# Reshaping a minibinder against a DinB-like protein

A helical tryptophan, its broad indole ring sharing the site with several histidines and acidic side chains, marks our target: a DinB-like domain-containing protein from an unclassified Geomicrobium.

Target sequence: MQHDAFINDEVTQLCRLNDTTLTAPIAPEKWSIKEIIGHMYYWDGYLCEHVLPYIEESVSLPEFPSHDEFNQKAMEKIQRRSPKEVLQQFLRQRRKLITAFSKHPDSLVFTIREGLEDVPYTIQQLRHDFLEHDEHHLLQIRQFLSDRSVDSPNS

Starting 94-residue binder: QRLEDLDPPERFREELAQKLRRGAVLAGMYEPDIREIGEFFPFVLRKLVAAERDPERRGLIEEVGRRLDAFFEEDPEALSRAVRAEIDEIFAER

Backbone model:
């Protein structure tokens, strides 16, 4: 709950930034804020559509898709969208994700395939691992905005 | 076998291995630099260290991190294999 409120609150504040800031790469050859949030949006969608509906005690789920291919398709899909549209889509999708997680007890055990092995998860572990991923992305965004504020304090 | 059925030292080892393996999977989700393992995985390790109250267990997490340092820029599959091997080796030495 608190982790989800933190993410949603921060992305809501990002919606206040201008489009130029939201589409600038956070560092050379890295994603922009739009692309980072769009990436998170599509992975949340994957969990909602292909993972969480199929979880049952001790079920074995298919491997996550190829990360490079999934991310490339996500970038293509958001290319024509405004950054604020992408951020709003993320906020709505994250609310669906929170609801989808809440349908399962935190202690429910299942596995997800990885190569030749089945990797065990609880619902709590899956949720927490993805929140750590989100947290790291937001750390990168905060650093970018901090650096940009020093360089252009009135922008 | 369920984690709750393991003796405490074996349970800790297995929990750490599983957590770090999941961390390696998530590190592979980054773009454009899919090798962002060098940034995300140390972040995961720092959080594990900060959360661990037992000094002996904290030291073991730190030692695993030191041994994995050479693999942080490898692809996620190589890091995943290294996680299991290094944890097993460290605990065999104790």
């Amino acid at each position: 709950m608190q982790h989800d409120a933190f993410i949603n609150d921060e992305v809501t504040q990002l919606c206040r930034l201008n489009d130029t800031t939201l589409t600038a790469p956070i560092a050379p050859e890295k994603w922009s804020i739009k692309e980072i949030i769009g990436h998170m949006y599509y992975w949340d969608g994957y969990l909602c559509e292909h993972v969480l509906p199929y979880i049952e005690e001790s079920v074995s789920l298919p491997e996550f898709p190829s990360h490079d291919e999934f991310n490339q398709k996500a970038m293509e899909k958001i290319q024509r969208r405004s950054p604020k549209e992408v951020l709003q889509q993320f906020l709505r999708q994250r609310r669906k994700l929170i609801t989808a997680f809440s349908k399962h007890p935190d202690s429910l055990v299942f596995t997800i395939r990885e190569g030749l092995e089945d990797v065990p998860y609880t619902i709590q572990q899956l949720r927490h691992d993805f929140l750590e991923h989100d947290e790291h992305h937001l750390l990168q965004i905060r650093q970018f905005l901090s650096d940009r504020s020093v360089d252009s304090p009135n922008s | 076998q369920r984690l709750e059925d393991l003796d405490p030292p074996e349970r800790f080892r297995e929990e750490l291995a599983q957590k770090l393996r999941r961390g390696a999977v998530l590190a592979g989700m980054y773009e454009p630099d899919i090798r962002e393992i060098g940034e995300f995985f140390p972040f995961v390790l720092r959080k594990l260290v900060a959360a661990e109250r037992d000094p002996e267990r904290r030291g073991l997490i730190e030692e695993v991190g030191r041994r994995l340092d050479a693999f942080f820029e490898e692809d996620p599959e190589a890091l995943s294999r290294a996680v299991r091997a290094e944890i097993d080796e460290i605990f065999a030495e104790r």

That tryptophan is the target's Trp43. All structures and binding effects here are computed rather than measured. Each candidate is made from and compared with the parent, the best design so far. Substituted residues belong to the binder, and their contact partners to the target.

## 1. G28N/P32Q

Q: Gly28 makes a backbone hydrogen bond to His67, while loop residue Pro32 has no steady partner. What does G28N/P32Q do?

A: Computed binding goes down sharply, and no reliable pose emerges. Asparagine may crowd the end of binder helix 1, though either substitution could be responsible.

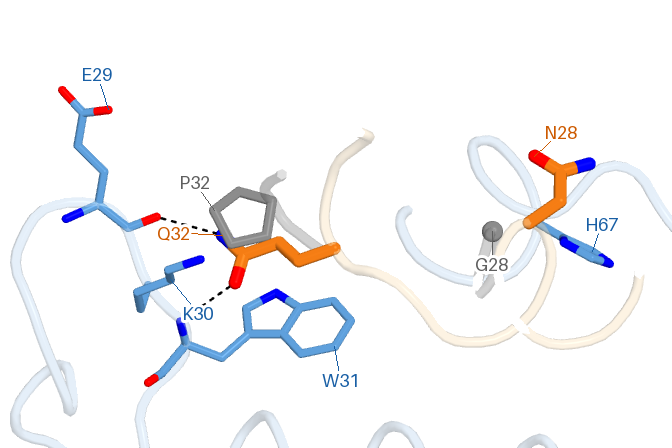
G28N/P32Q with target Glu29, Lys30, Trp31 and His67; old side chains are gray, new ones orange and target residues blue. Dashes in these pictures mark polar contacts in a single prediction; the text counts only contacts that most of the models share.

## 2. E39H/V44N

Q: On binder helix 2, Glu39 hydrogen-bonds to His136 and Gln140, and Val44 grazes Glu132. How does E39H/V44N fare?

A: Computed binding goes far down, leaving the placement uncertain. Asparagine, a poor helix former, may unsettle helix 2.

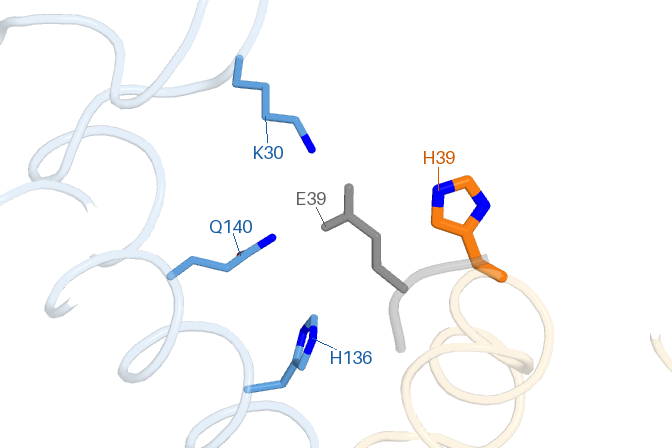
E39H overlaid on the parent's pose, with target Lys30, His136 and Gln140.

## 3. F40Y/F43L

Q: Along helix 2, Phe40 rests against His133 and His136, and Phe43 against Glu135, His136 and Leu139. What follows F40Y/F43L?

A: Computed binding drops steeply, with no dependable pose. An added hydroxyl or a lost ring could spoil close packing.

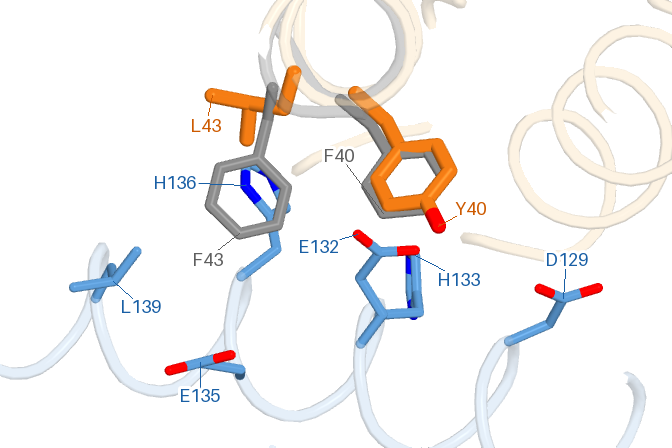
F40Y/F43L with target His133, Glu135, His136 and Leu139.

## 4. L26M/V44R

Q: Leu26, on helix 1, lies against Asp129 and Phe130, while Val44 skims Glu132. What about L26M/V44R?

A: Computed binding goes down heavily, and docking becomes uncertain. Flexible methionine may fit less snugly, or arginine may be too bulky.

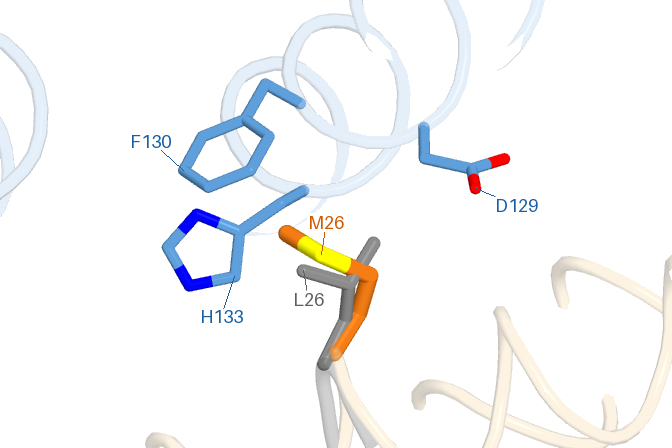
L26M with target Asp129, Phe130 and His133.

## 5. G23Q/P32Q

Q: Neither Gly23 in helix 1 nor Pro32 in the loop holds a steady contact. What does G23Q/P32Q bring?

A: Computed binding goes up, making this the parent. Gln23 hydrogen-bonds to Glu132, His133 and the Asp129 backbone. Gln32 bonds to the Glu29 backbone and lies against Lys30 and Trp31. Both amides reach polar partners, so either may help. Since P32Q is tolerated here, suspicion in candidate 1 shifts toward G28N.

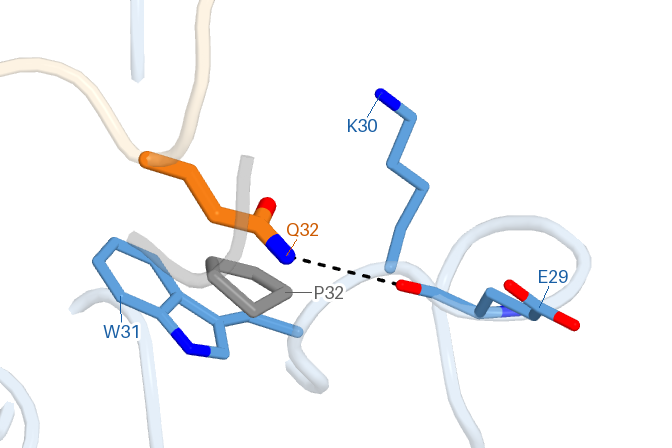
P32Q with target Glu29, Lys30 and Trp31, the old binder overlaid on the new pose.

## 6. G28N/Y30L

Q: Gly28 bonds to His67. Tyr30, ending helix 1, now nestles among His39, Trp43, Phe130 and His133 and hydrogen-bonds to Asp134. How does G28N/Y30L compare?

A: Computed binding falls a long way, without a trustworthy pose. G28N features in another loss, suggesting that this position needs glycine's small size or backbone freedom.

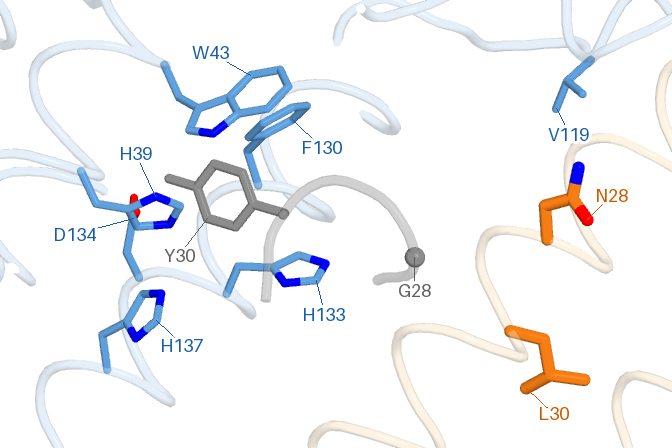
G28N/Y30L overlaid on the parent's pose, with target His39, Trp43, Phe130 and Asp134.

## 7. R22K/F40L

Q: Arg22, on helix 1, touches Tyr121 and Gln125 and salt-bridges Asp129. Phe40 meets Glu132, His133 and His136. What happens with R22K/F40L?

A: Computed binding goes down sharply, and the pose is unresolved. Charge and hydrophobicity survive, so the flat shape of the guanidinium or phenyl group may matter.

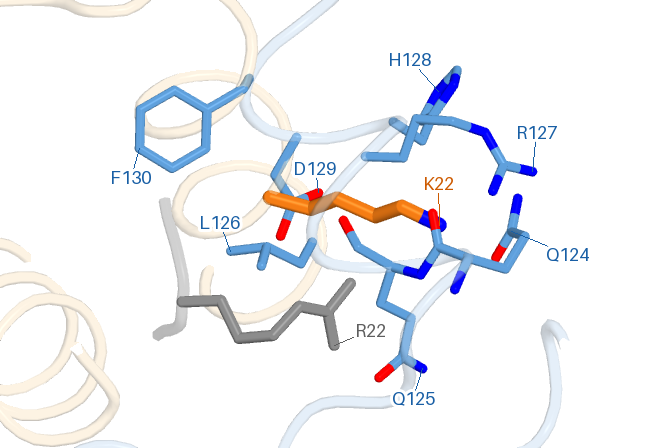
R22K overlaid on the parent's pose, with target Gln125 and Asp129.

## 8. K19G/L26F

Q: Lys19, on helix 1, pairs with Asp129 and Glu132, while Leu26 contacts Phe64, Asp129, Phe130 and His133. Where does K19G/L26F lead?

A: Computed binding goes far down. Phe26 reaches Tyr121 and Leu126 but leaves His133, and Gly19 loses both salt bridges. Lost charge pairing, a looser helix or ring bulk could outweigh the new packing.

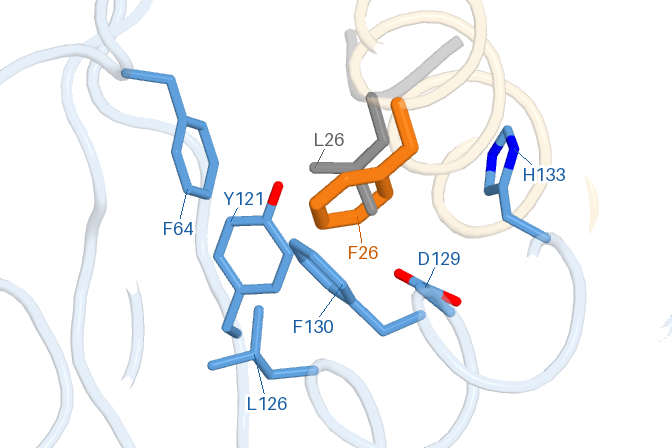
L26F with target Phe64, Tyr121, Leu126 and Phe130.

## 9. Y30L/E31V

Q: Tyr30 sits among the target's rings and bonds to Asp134, while loop residue Glu31 bonds to His133. What does Y30L/E31V do?

A: Computed binding goes up, and both substitutions carry forward. Leu30 keeps Trp43, Phe130 and His133, with backbone hydrogen bonds to His39 and His137. Val31 only brushes His67 and Asn71. Leucine may suit this aromatic patch better, or removing a negative charge near an acidic surface may help.

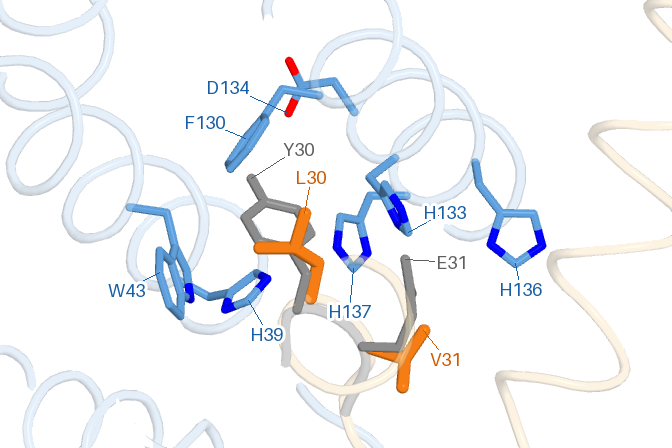
Y30L/E31V with target His39, Trp43, Phe130, His133 and His137.

## 10. Q32D/F40G

Q: Gln32 engages the target loop from Glu29 to Trp31, and Phe40 covers Glu132, His133 and His136. What follows Q32D/F40G?

A: Computed binding plunges, and no placement is convincing. Aspartate lacks glutamine's reach and amide donor, while glycine removes the ring, so both patches probably suffer.

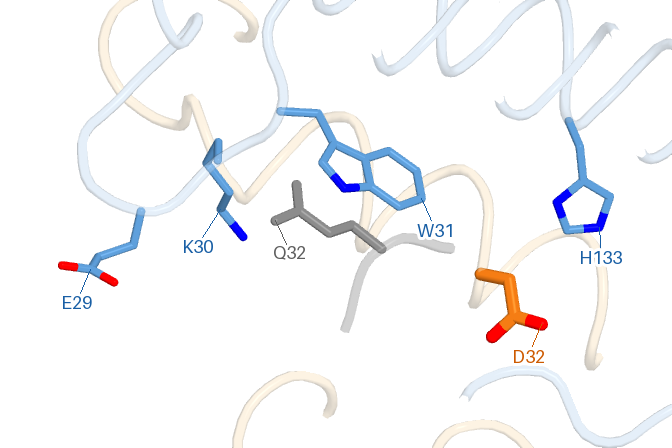
Q32D overlaid on the parent's pose, with target Glu29, Lys30 and Trp31.

## 11. D33N/E39M

Q: Loop residue Asp33 salt-bridges Lys30, while Glu39 now just grazes His136 and Gln140. How does D33N/E39M fare?

A: Computed binding goes down steeply, with no settled pose. Losing the attraction to target Lys30 is plausible as a cause, but E39M may contribute.

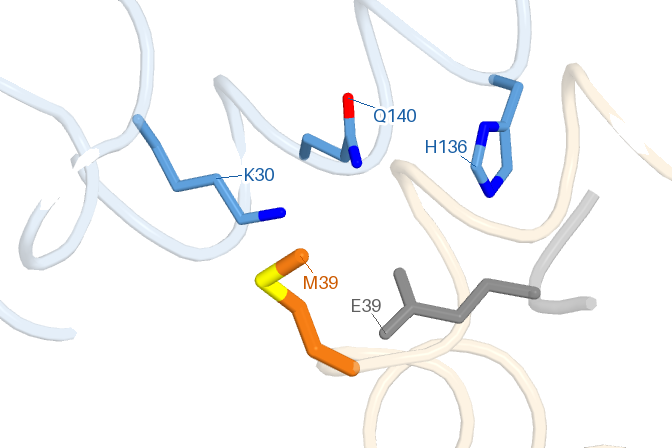
E39M overlaid on the parent's pose, with target Lys30, His136 and Gln140.

## 12. L26W/K47H

Q: Leu26 touches Phe64, Asp129 and Phe130, and Lys47 on helix 2 pairs with Glu135. What about L26W/K47H?

A: Computed binding drops greatly. Trp26 extends to Tyr121 and Leu126 and hydrogen-bonds to Asp129, while His47 has no steady partner. As in candidate 8, a larger ring accompanies lost charge pairing, and either could be at fault.

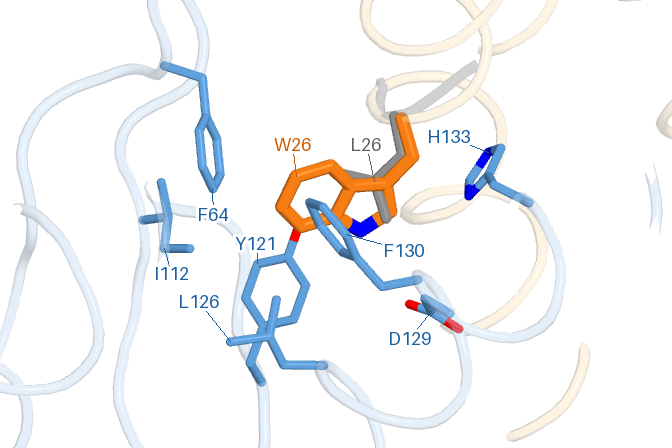
L26W with target Phe64, Tyr121, Leu126, Asp129 and Phe130.

## 13. F43Y/R84E

Q: Phe43 lies on Glu135, His136 and Leu139, and Arg84 on helix 4 salt-bridges Glu114 and Glu117. What does F43Y/R84E change?

A: Computed binding goes far down, and the docking is unreliable. Glu84 probably repels the target's glutamates, and tyrosine's hydroxyl may also fit poorly.

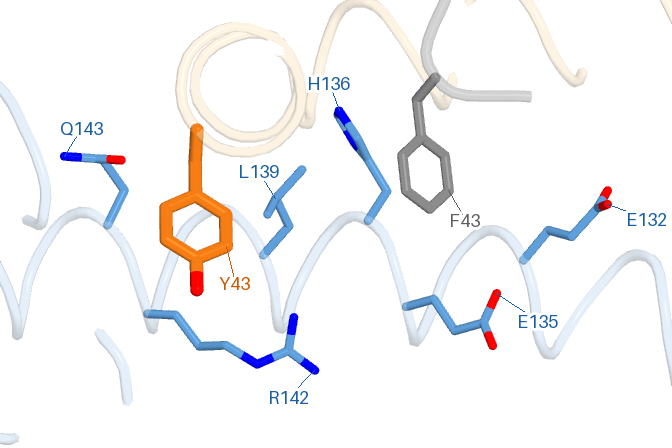
F43Y overlaid on the parent's pose, with target Glu135, His136 and Leu139.

## 14. A17R/M29L

Q: On helix 1, Ala17 lacks a steady partner, while Met29 meets Trp43 and Phe64 and makes a backbone hydrogen bond to Asn71. How does A17R/M29L compare?

A: Computed binding goes up, giving a new parent. Leu29 keeps the same contacts and Arg17 gains none, so these contacts do not explain the rise. Small shifts may contribute: binder Arg21 now pairs with target Glu117, and binder Leu30 and Arg84 press against target His39 and Glu114, respectively.

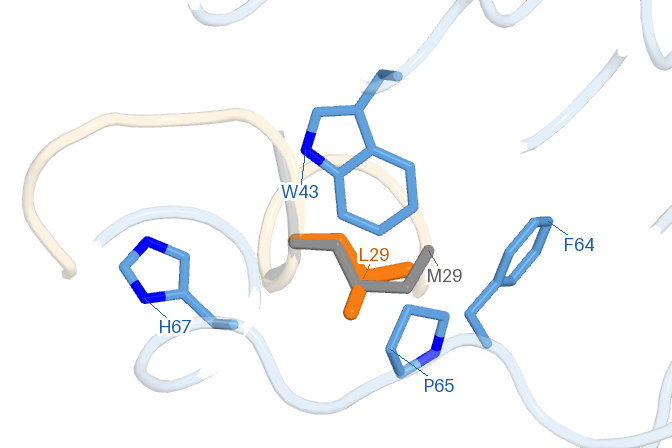
M29L with target Trp43, Phe64, Pro65 and His67.

## 15. A27S/L29V

Q: Ala27, on helix 1, skims His133, and Leu29 rests on Trp43 and Phe64. What happens with A27S/L29V?

A: Computed binding holds about level, and the parent stays. Ser27 still skims His133, while Val29 keeps Trp43 and Asn71 but loses Phe64, a contact that seems dispensable here.

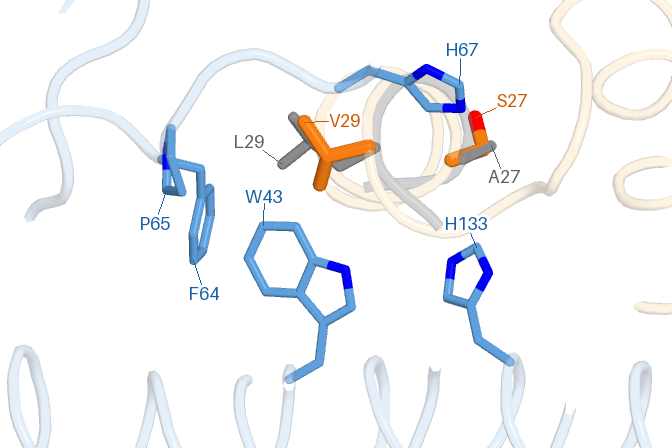
A27S/L29V with target Trp43, Phe64 and His133.

## 16. L29S/F40L

Q: Leu29 contacts Trp43 and Phe64, and Phe40 contacts Glu132, His133 and His136. Where does L29S/F40L lead?

A: Computed binding goes down sharply, leaving no clear pose. Small, polar serine may cover target Trp43 poorly, but F40L, shared with candidate 7, could explain the loss alone.

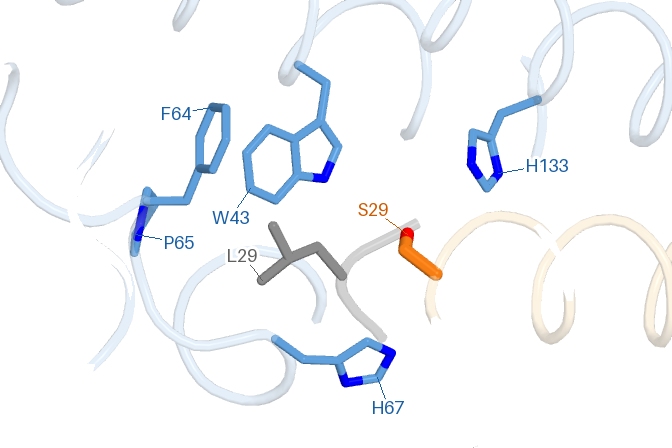
L29S overlaid on the parent's pose, with target Trp43 and Phe64.

## 17. K19I/Q23W

Q: Lys19 salt-bridges Asp129 and Glu132, and Gln23 hydrogen-bonds to both and to His133. What does K19I/Q23W do?

A: Computed binding falls heavily. Ile19 merely brushes Asp129, and Trp23 bonds to Asp129 but loses Glu132 and His133. This acidic patch appears to prefer charge and hydrogen bonding to hydrophobic bulk.

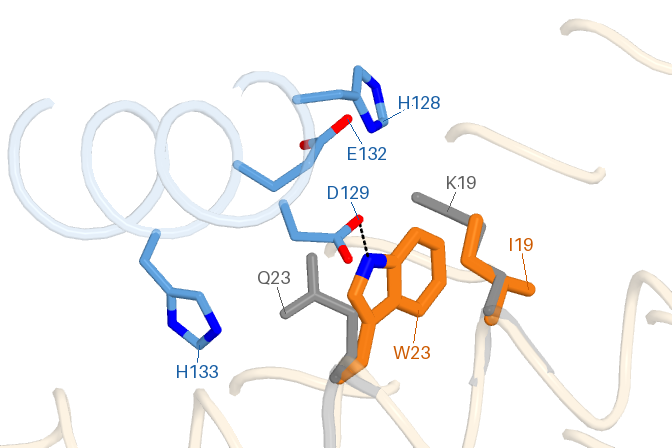
K19I/Q23W with target Asp129, Glu132 and His133.

## 18. R21E/A27S

Q: Arg21, on helix 1, pairs with Glu117, and Ala27 lightly touches His133. How does R21E/A27S fare?

A: Computed binding is essentially unchanged, so the parent remains. Glu21 loses the salt bridge, and Ser27 keeps its light touch. The bridge may be redundant because binder Arg84 also pairs with target Glu117.

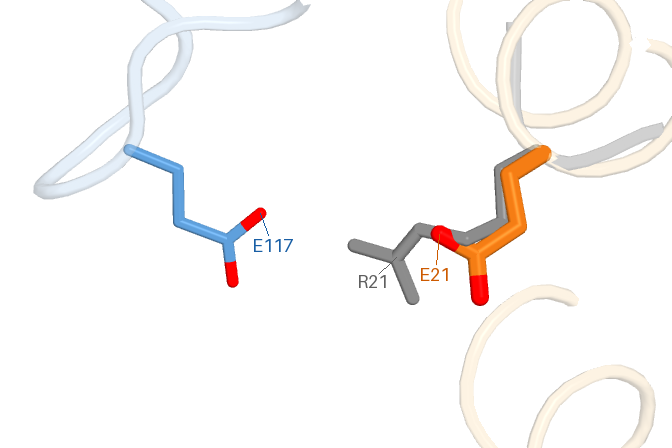
R21E with target Glu117.

## What this target wants

The best design is candidate 14, carrying A17R/G23Q/M29L/Y30L/E31V/P32Q, with computed binding far above that of the start.

Final sequence: QRLEDLDPPERFREELRQKLRRQAVLAGLLVQDIREIGEFFPFVLRKLVAAERDPERRGLIEEVGRRLDAFFEEDPEALSRAVRAEIDEIFAER

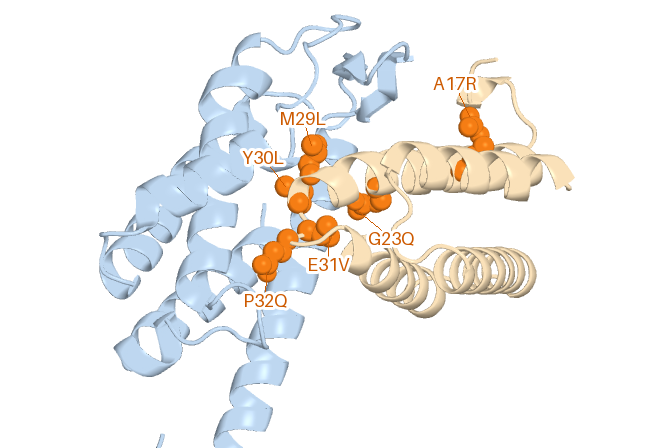
The final complex, target pale blue and binder pale orange, with side chains that differ from the start as orange spheres.

The predictions favor aliphatic side chains at binder positions 26, 29 and 30, facing target Trp43, Phe64 and Phe130. Leucine serves at all three, with valine tolerated at 29. On helix 2, they favor binder Phe40 and Phe43 around target His136.

Polar contacts complete the favored interface. Binder Lys19, Arg22 and Gln23 meet the acidic patch at target Asp129 and Glu132, and binder Gln32 bonds to the target's loop backbone. Binder Lys47 and Arg84 supply positive charge to target glutamates, while binder Arg21 appears optional.

The predictions argue against asparagine at binder position 28, aromatic bulk at 26, replacing either interface phenylalanine, and removing the charge at 19, 33, 47 or 84. Because every candidate pairs two substitutions, each single-position preference remains an inference.